Antibody variants against a DNA polymerase beta domain protein region

The target was a DNA polymerase beta domain protein region from Cyanophyceae: MKATVFKTNQSSLGNSMIDQRKILAEVKNFTQELYQDKLDKIILFGSRARGDYRQDSDVDILIVLKNDFHYSQEIEKTSDFIAKLSLNYDMVISRSFTNSFDYRNSKTPFFLNVRREGIIL

The starting antibody Fv, with VH and VL each numbered sequentially: VH: EVQLVQSGAEVKKPGESLKISCKGSGYTFTKYWIGWVRQMPGKGLEWMGYIMIKYDVSRYSEKFKVQVTISADKSISTAYLQWSSLKASDTAMYYCARLKYDYNSPHYIDVWGQGTLVTVSS VL: DIVMTQTPLSLSVTPGQPASISCRSSQSLLYSSGKNDLHWYLQKPGQSPQLLIYEASKRASGVPDRFSGSGSGTDFTLKISRVEAEDVGVYYCMQTYDIPYTFGQGTKVEIK

Predicted complex (target, then binder):
């Protein structure tokens, strides 16, 4: 009865942990290649940065650019990659943009939390 | 030696499809972007768009966005420019171009293909 | 789109004399790193374009030192200190500051 022995074991669990590492590496590499010296830093934030995430939690990414930008244009530049990556790993990947000045100086709860809890990639 | 070798000249009729190729050699194909540049007879250079080979992600100038498809096959180090329905106004020389990429430098074209002449006439 | 404007569009030069080509962009090409995303190409008759200058002022490998680039922000210049017969062709500036990348109209350089 080879069919009964052929069952797939726990590969989805192992893949989930490996998938997050791969996702972050691919995001870092793509973003560095796209923005080059215009890029300040890339930050993982939210529950996955805090370590209190669920398996279905979003992968929340903040892209910090050195100069001012048009938000909708930067969304468009990254959309195809993010969509492909999300499909490949069956995970929701979210990206946001800010400039270096706001990242360093904004006093909103969002930026206070990102500076405290975020993981720089 | 780094080279981009393009497919040969094409003579086509309006409405026909076409896929021209650009084969890179002498370097790691996936580490660079490939762009496409149009030059209409007697005219200057026009940027059409590019592909980030490693990610299979293409971007187009708005003028060309619905006119052409840019793609690549990593396994044979080849990029493509493709039309589903050619027009007479597509008559031009088409260059592929390697975009140099460095963490501390802007992109620029450092290697050009020899060009592919596409003639579209009835 | 960033508009790149070259002047003159045509230039006729006596051999051995200097030539100067201007390129102006509709917005600054200067990044916080101090680099300008402006490059110069030469297309000789019947040939593909070739890189001459990148980042406004850096000569590509194998390019003679009679070619020099200068400028920053919106105004850029390519100079040829002594024009030779092999320098004939069309010179293009190109910006890679923002997508879509754009070229100037080209400057045709001829020998008198």
């Amino acid at each position: 009865m080879k069919a009964t022995v052929f069952k797939t074991n726990q590969s989805s669990l192992g893949n989930s942990m490996i998938d997050q590492r791969k996702i972050l590496a691919e995001v870092k590499n793509f973003t560095q290649e796209l923005y080059q010296d215009k890029l300040d830093k890339i930050i993982l934030f939210g529950s996955r940065a805090r370590g209190d995430y669920r398996q279905d939690s979003d992968v929340d990414i903040l892209i910090v650019l050195k100069n001012d930008f048009h938000y909708s244009q930067e969304i468009e530049k990254t959309s195809d990659f993010i969509a492909k990556l999300s499909l490949n790993y069956d995970m929701v990947i979210s990206r946001s943009f800010t400039n270096s000045f706001d990242y360093r100086n904004s006093k909103t709860p969002f930026f206070l939390n990102v500076r405290r809890e975020g993981i720089i990639l | 030696e780094v080279q981009l070798v393009q497919s040969g000249a094409e003579v086509k009729k309006p409405g026909e499809s076409l896929k021209i190729s650009c084969k890179g050699s002498g370097y790691t194909f996936t580490k660079y972007w490939i762009g496409w540049v149009r030059q209409m007879p007697g005219k200057g250079l026009e940027w059409m768009g590019y592909i980030m080979i490693k990610y299979d992600v293409s971007r187009y100038s708005e003028k060309f966005k619905v006119q052409v498809t840019i793609s690549a096959d990593k396994s044979i180090s080849t990029a493509y420019l493709q039309w589903s329905s050619l027009k007479a106004s597509d008559t031009a020389m088409y260059y592929c171009a390697r975009l140099k990429y460095d963490y501390n430098s802007p992109h620029y074209i450092d290697v050009w293909g020899q060009g592919t002449l596409v003639t579209v006439s009835s | 789109d960033i508009v790149m404007t070259q002047t003159p569009l045509s230039l006729s030069v006596t051999p051995g004399q200097p030539a100067s080509i201007s390129c102006r962009s509709s917005q600054s090409l200067l990044y916080s790193s101090g680099k300008n995303d402006l490059h110069w190409y030469l297309q000789k008759p019947g040939q593909s374009p070739q890189l001459l200058i990148y980042e406004a002022s850096k000569r590509a490998s194998g390019v003679p030192d009679r070619f020099s680039g200068s400028g920053s922000g919106t105004d850029f210049t390519l100079k040829i200190s002594r024009v030779e017969a092999e320098d004939v062709g069309v010179y293009y500036c190109m910006q890679t500051y923002d997508i879509p990348y754009t070229f100037g109209q080209g400057t045709k350089v001829e020998i008198k």

All structures and all effects on binding were computed, not measured.

The first step, VH P106L, ranked worse than the starting design, which stayed as the parent. This proline in CDR-H3 only grazed target Q36, and the leucine variant could not be placed reliably on the target. So small a contact hardly explained the result, though proline restricts the backbone and may have helped shape the loop.

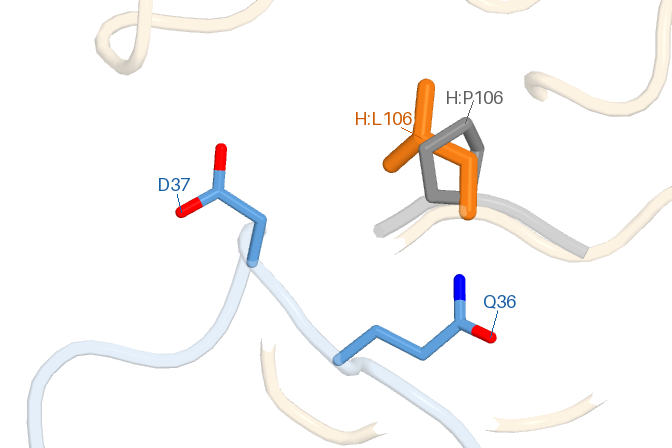
VH P106L beside target Q36 and D37, with the old side chain in gray, the new one in orange and target residues in blue. In every panel, a dashed line is a polar contact in that particular model; the discussion ignores those that don't recur across predictions.

Step two combined VH P106S with VL Y31D, and predicted binding was weaker. Besides the proline, it removed a CDR-L1 tyrosine that lay against target D37 and K38. No dependable model of the complex emerged. A looser loop or a negative charge near target D37 could have been responsible, but the two changes could not be separated.

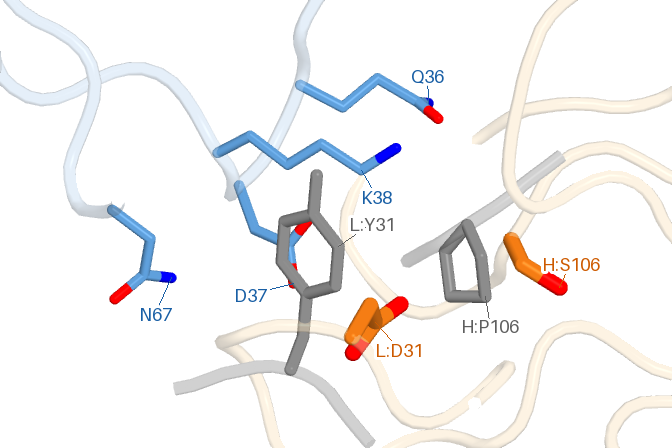
VL Y31D and VH P106S with target Q36, D37, K38 and N67.

VH Y101I, in step three, ranked better and became the parent. The tyrosine in CDR-H3 had rested on target E33, whereas isoleucine only brushed target E33 and Q36. Meanwhile, VH Y103 came into contact with E33. The smaller side chain may have helped indirectly, by giving the rest of the loop room to settle.

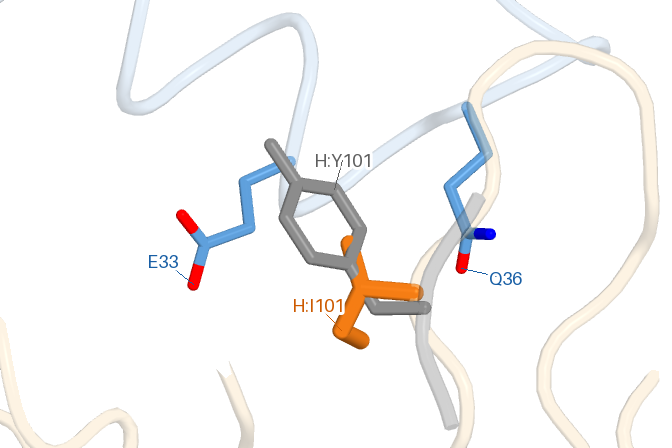
VH Y101I next to target E33 and Q36.

Step four tried VH P106L on this new parent, and predicted affinity was far lower. The proline now lightly touched target Q36 and D37, and leucine again left the binding position uncertain. Seeing this in two backgrounds supported a role for proline in holding the loop's shape.

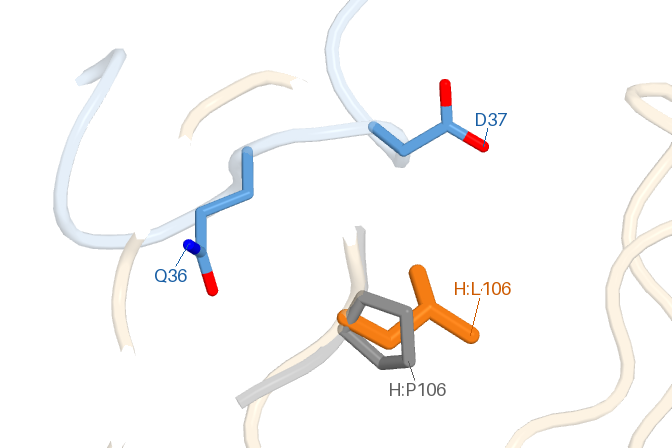
VH P106L with target Q36 and D37.

In step five, VH H107P was predicted to be damaging. The CDR-H3 histidine had leaned on target Q36 and made hydrogen bonds to it and to the backbone of target E33. Proline cannot donate such bonds, which may have mattered in this parent, although the variant gave no trustworthy structure to check.

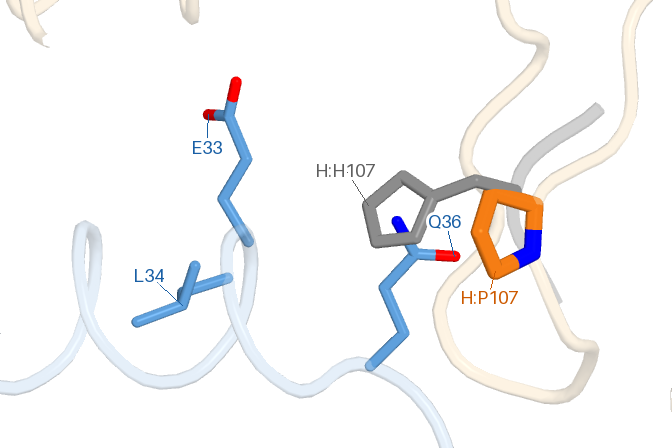
VH H107P near target E33, L34 and Q36.

With VH D56I in step six, the modelled interaction got much weaker. The aspartate, in CDR-H2, had a backbone hydrogen bond with target K84, and the isoleucine variant's placement was unresolved. A backbone bond does not itself require aspartate, so the cost may have come from losing a negative charge near the lysine or from straining the loop with a branched residue.

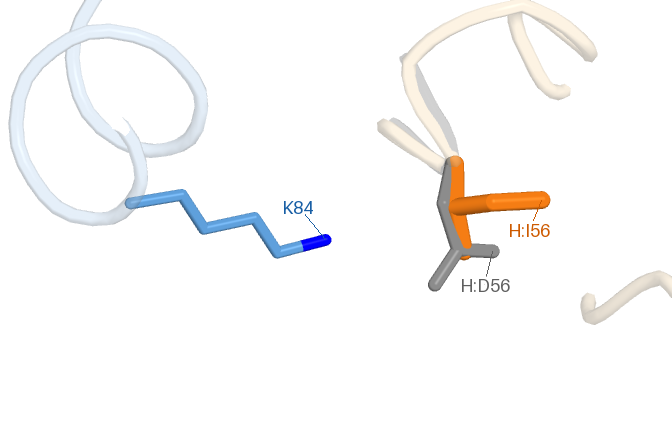
VH D56I beside target K84.

Step seven paired VH Y55V with VH H107L and ranked far worse. The CDR-H2 tyrosine had covered target N29, F30 and F81 and hydrogen-bonded to the F30 backbone, while the histidine bonded to target E33 and Q36. Neither new side chain can form hydrogen bonds, and valine has much less reach than tyrosine. The new contacts were uncertain, and neither change could be blamed alone.

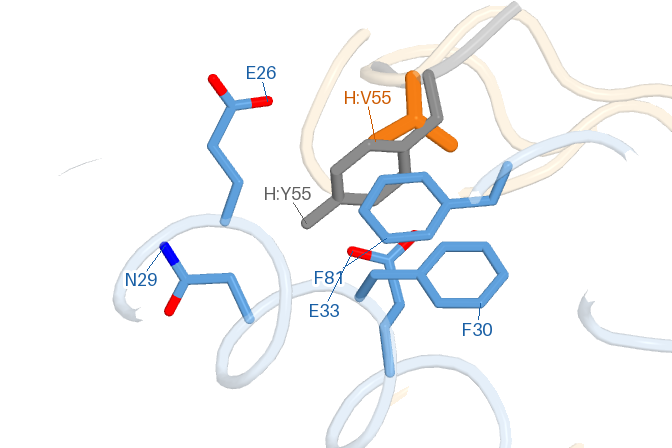
VH Y55V, overlaid on the parent's pose, with target E26, N29, F30, E33 and F81.

Step eight, VH W33Y, made predicted binding far weaker. This CDR-H1 tryptophan had pressed against target E33 and L34 and formed a hydrogen bond with E33. The tyrosine variant found no convincing fit. Although tyrosine is also aromatic and can donate a hydrogen bond, its smaller ring and differently placed donor probably could not do both jobs here.

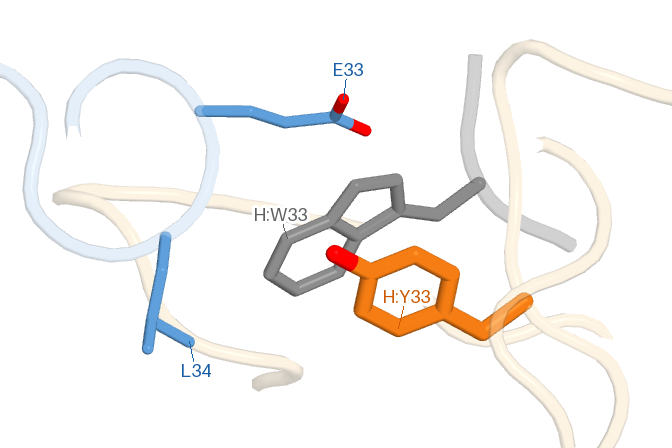
VH W33Y with target E33 and L34.

In step nine, VL D37Y gave higher predicted affinity and was carried forward. The CDR-L1 aspartate had formed a salt bridge with target K38. Tyrosine instead lay along that lysine and made a hydrogen bond to the target's own D37. Giving up the salt bridge may have paid because a ring suits lysine's long carbon chain, and a hydroxyl suits a neighboring acid better than another negative charge does.

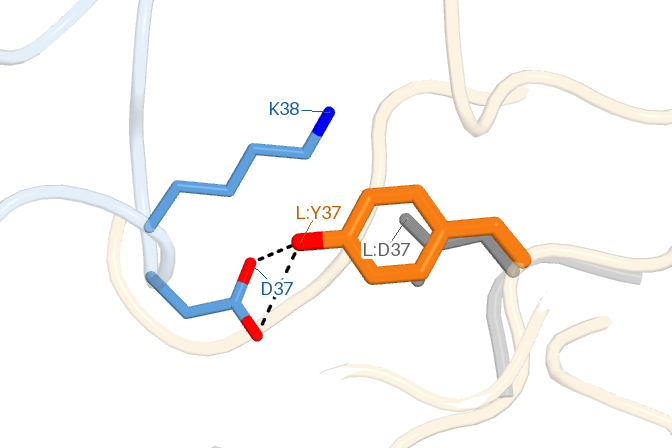
VL D37Y next to target D37 and K38.

Step ten was VL Y31H, which ranked worse. In the parent, this tyrosine contacted target K38, K66 and N67 and hydrogen-bonded to the N67 backbone. Histidine sat against target D37 and K38 instead, bonding to both. Hydrogen bonds from VL S32 to target N67 and from VH H107 to the target E33 backbone also disappeared. The new polar contacts apparently did not repay these losses.

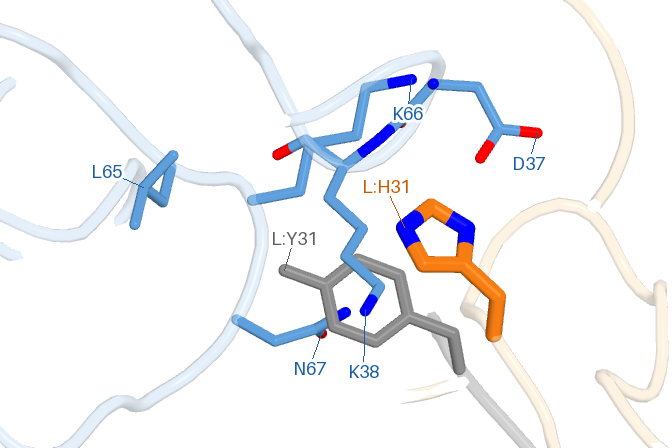
VL Y31H among target D37, K38, L65, K66 and N67.

VL I99E, in step eleven, was predicted to be advantageous and joined the parent. Isoleucine in CDR-L3 had scarcely reached target K77, but glutamate settled against it. Their opposite charges probably helped, though no salt bridge between them was modelled. Elsewhere, VH R59 gained a salt bridge with target E76, VL S32 traded its hydrogen bond to target N67 for packing, and VL S33 lost its packing against target D37.

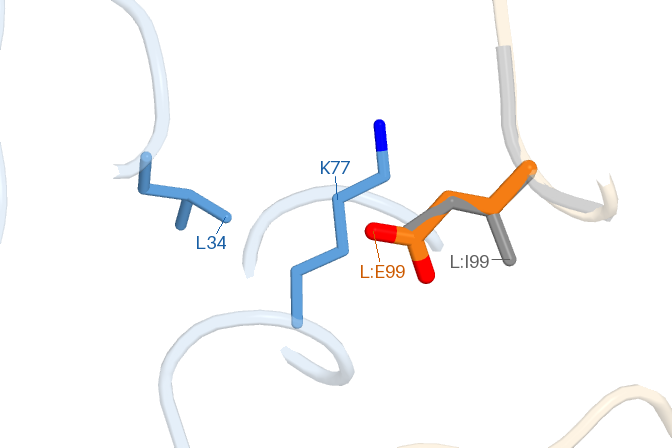
VL I99E with target L34 and K77.

Step twelve brought VH R59K together with VL Y37R, and the modelled interaction became far weaker. The CDR-H2 arginine had held target E76 through a salt bridge and a bond to its backbone, while resting on target K77. The tyrosine had engaged target D37 and K38. Lysine may have lacked arginine's reach, and the new VL arginine may have been repelled by K38, but with paired changes and no reliable structure, both ideas remained guesses.

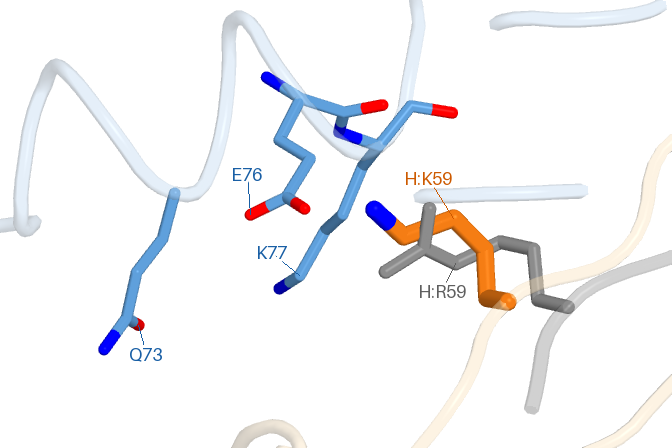
VH R59K near target Q73, E76 and K77.

In step thirteen, VH S105R was predicted to be very damaging. The CDR-H3 serine had a backbone hydrogen bond with target Q36, and the arginine variant could not be positioned with confidence. Where the backbone came this close to the target, there may have been no room for a long, charged side chain.

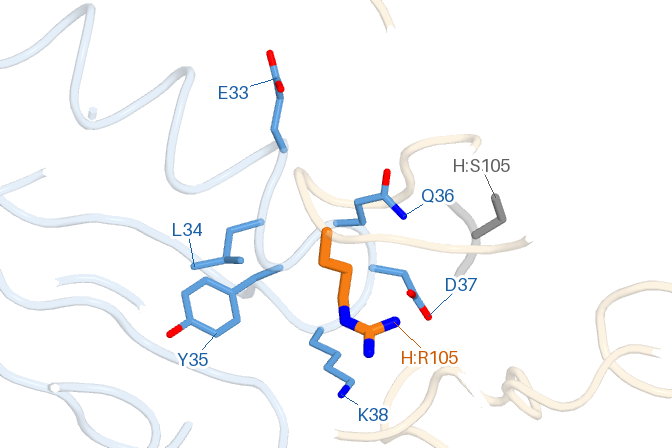
VH S105R, overlaid on the parent's pose, with target residues E33 through K38.

Step fourteen, VH W33H, ranked far worse. It replaced the tryptophan that engaged target E33 and L34, and no clear binding arrangement resulted. Histidine keeps a ring nitrogen for hydrogen bonding but offers much less surface. Together with the tyrosine result, this suggested that the site favored tryptophan's full double ring.

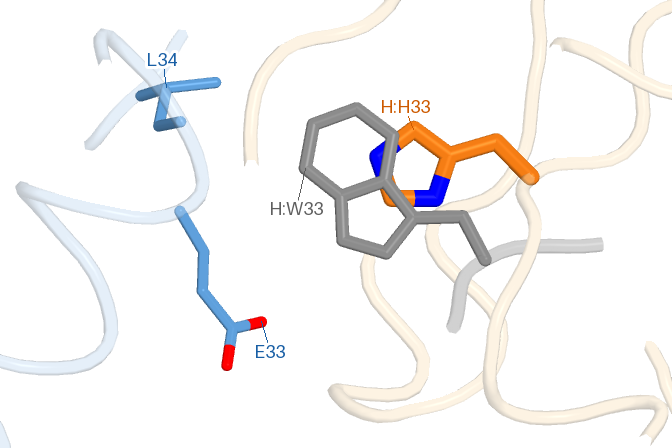
VH W33H beside target E33 and L34.

Step fifteen combined VH H107P with VL Y31L; predicted binding was stronger, and both were kept. Proline preserved contact with target Q36 but gave up histidine's contact with L34 and its bond to the E33 backbone. Leucine lost tyrosine's bond to the target N67 backbone, yet it touched target D37 and K66 as well as K38 and N67.

Around them, VH M52 gained packing against target E33 and L34, as did VH I101 against target Q36. VH Y55 lost contact with target N29, and VH D102 and S105 lost their backbone bonds to Q36. Closer nonpolar fit seemed to have made up for lost hydrogen bonds. H107P alone had ranked worse in an earlier parent, so either leucine outweighed its cost or the altered surroundings suited proline better. No variant settled which.

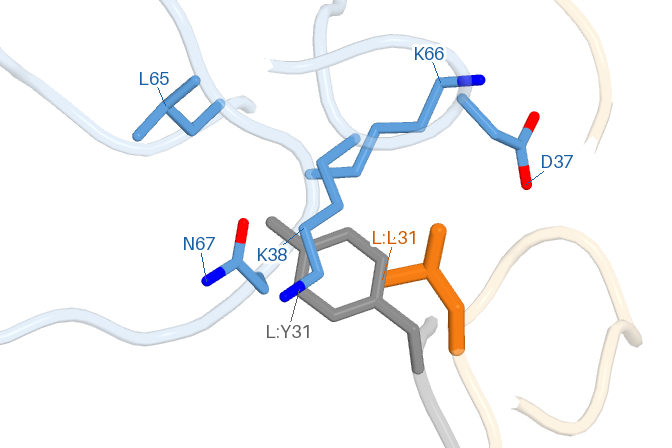
VL Y31L among target D37, K38, L65, K66 and N67.

With VH I101F and VH D102N in step sixteen, predicted affinity was lower, and the parent stood. Phenylalanine kept isoleucine's contact with target Q36 and added target E33, while asparagine, like aspartate, only skimmed Q36. These contacts did not explain the decline. It echoed the earlier preference for isoleucine over an aromatic ring, but the lost charge at VH 102 could also have mattered.

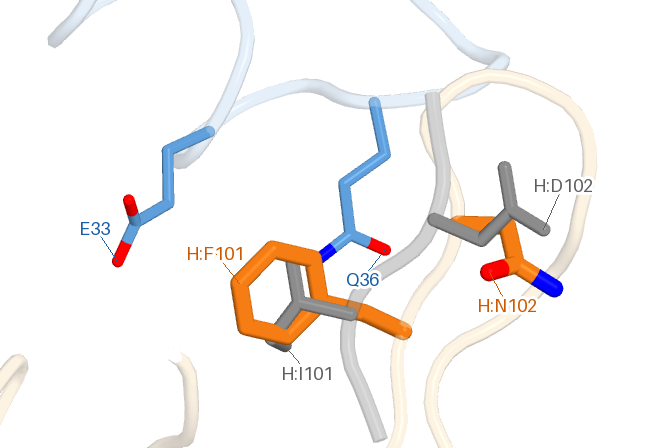
VH I101F and VH D102N with target E33 and Q36.

The best design overall came from step fifteen and carried VH Y101I and H107P with VL Y31L, D37Y and I99E. It ranked far better than the start, and its interface was predicted with confidence.

Its sequence was: VH: EVQLVQSGAEVKKPGESLKISCKGSGYTFTKYWIGWVRQMPGKGLEWMGYIMIKYDVSRYSEKFKVQVTISADKSISTAYLQWSSLKASDTAMYYCARLKIDYNSPPYIDVWGQGTLVTVSS VL: DIVMTQTPLSLSVTPGQPASISCRSSQSLLLSSGKNYLHWYLQKPGQSPQLLIYEASKRASGVPDRFSGSGSGTDFTLKISRVEAEDVGVYYCMQTYDEPYTFGQGTKVEIK

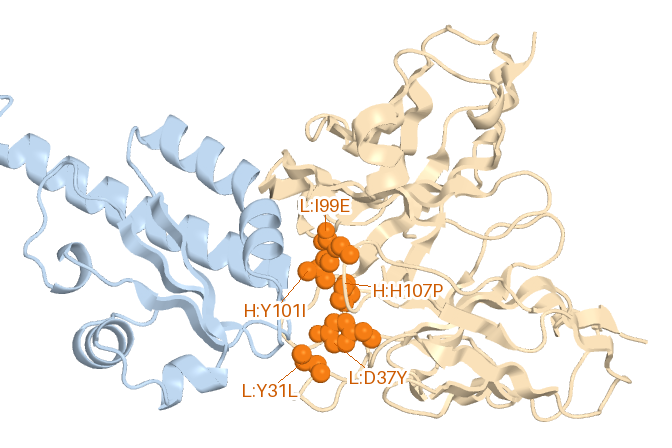
The final complex, with the target in pale blue, the binder in pale orange and side chains that differ from the start as orange spheres.

Against this target, the predictions favored large aromatic and nonpolar side chains over the helical patch of F30, E33, L34 and F81, supplied by VH W33, M52 and Y55. Nearby they favored complementary charges: VH R59 and K65 at target E76, VL D98 and E99 at target K77, and VH D56 near target K84. The target loops holding Q36 to K38, K66 and N67 were best served largely by packing, from compact VH I101 and P107 and from VL L31 and Y37, although P107 and L31 were favored only as a pair. Hydrogen bonds from VH Y103 and VL S33 and Y97 supported that fit.

The predictions argued against smaller rings at VH 33, isoleucine at VH 56, arginine at VH 105, replacing VH P106, and histidine at VL 31. They also disfavored, within paired changes, shortening VH Y55 or R59 and placing like charges beside target D37 or K38.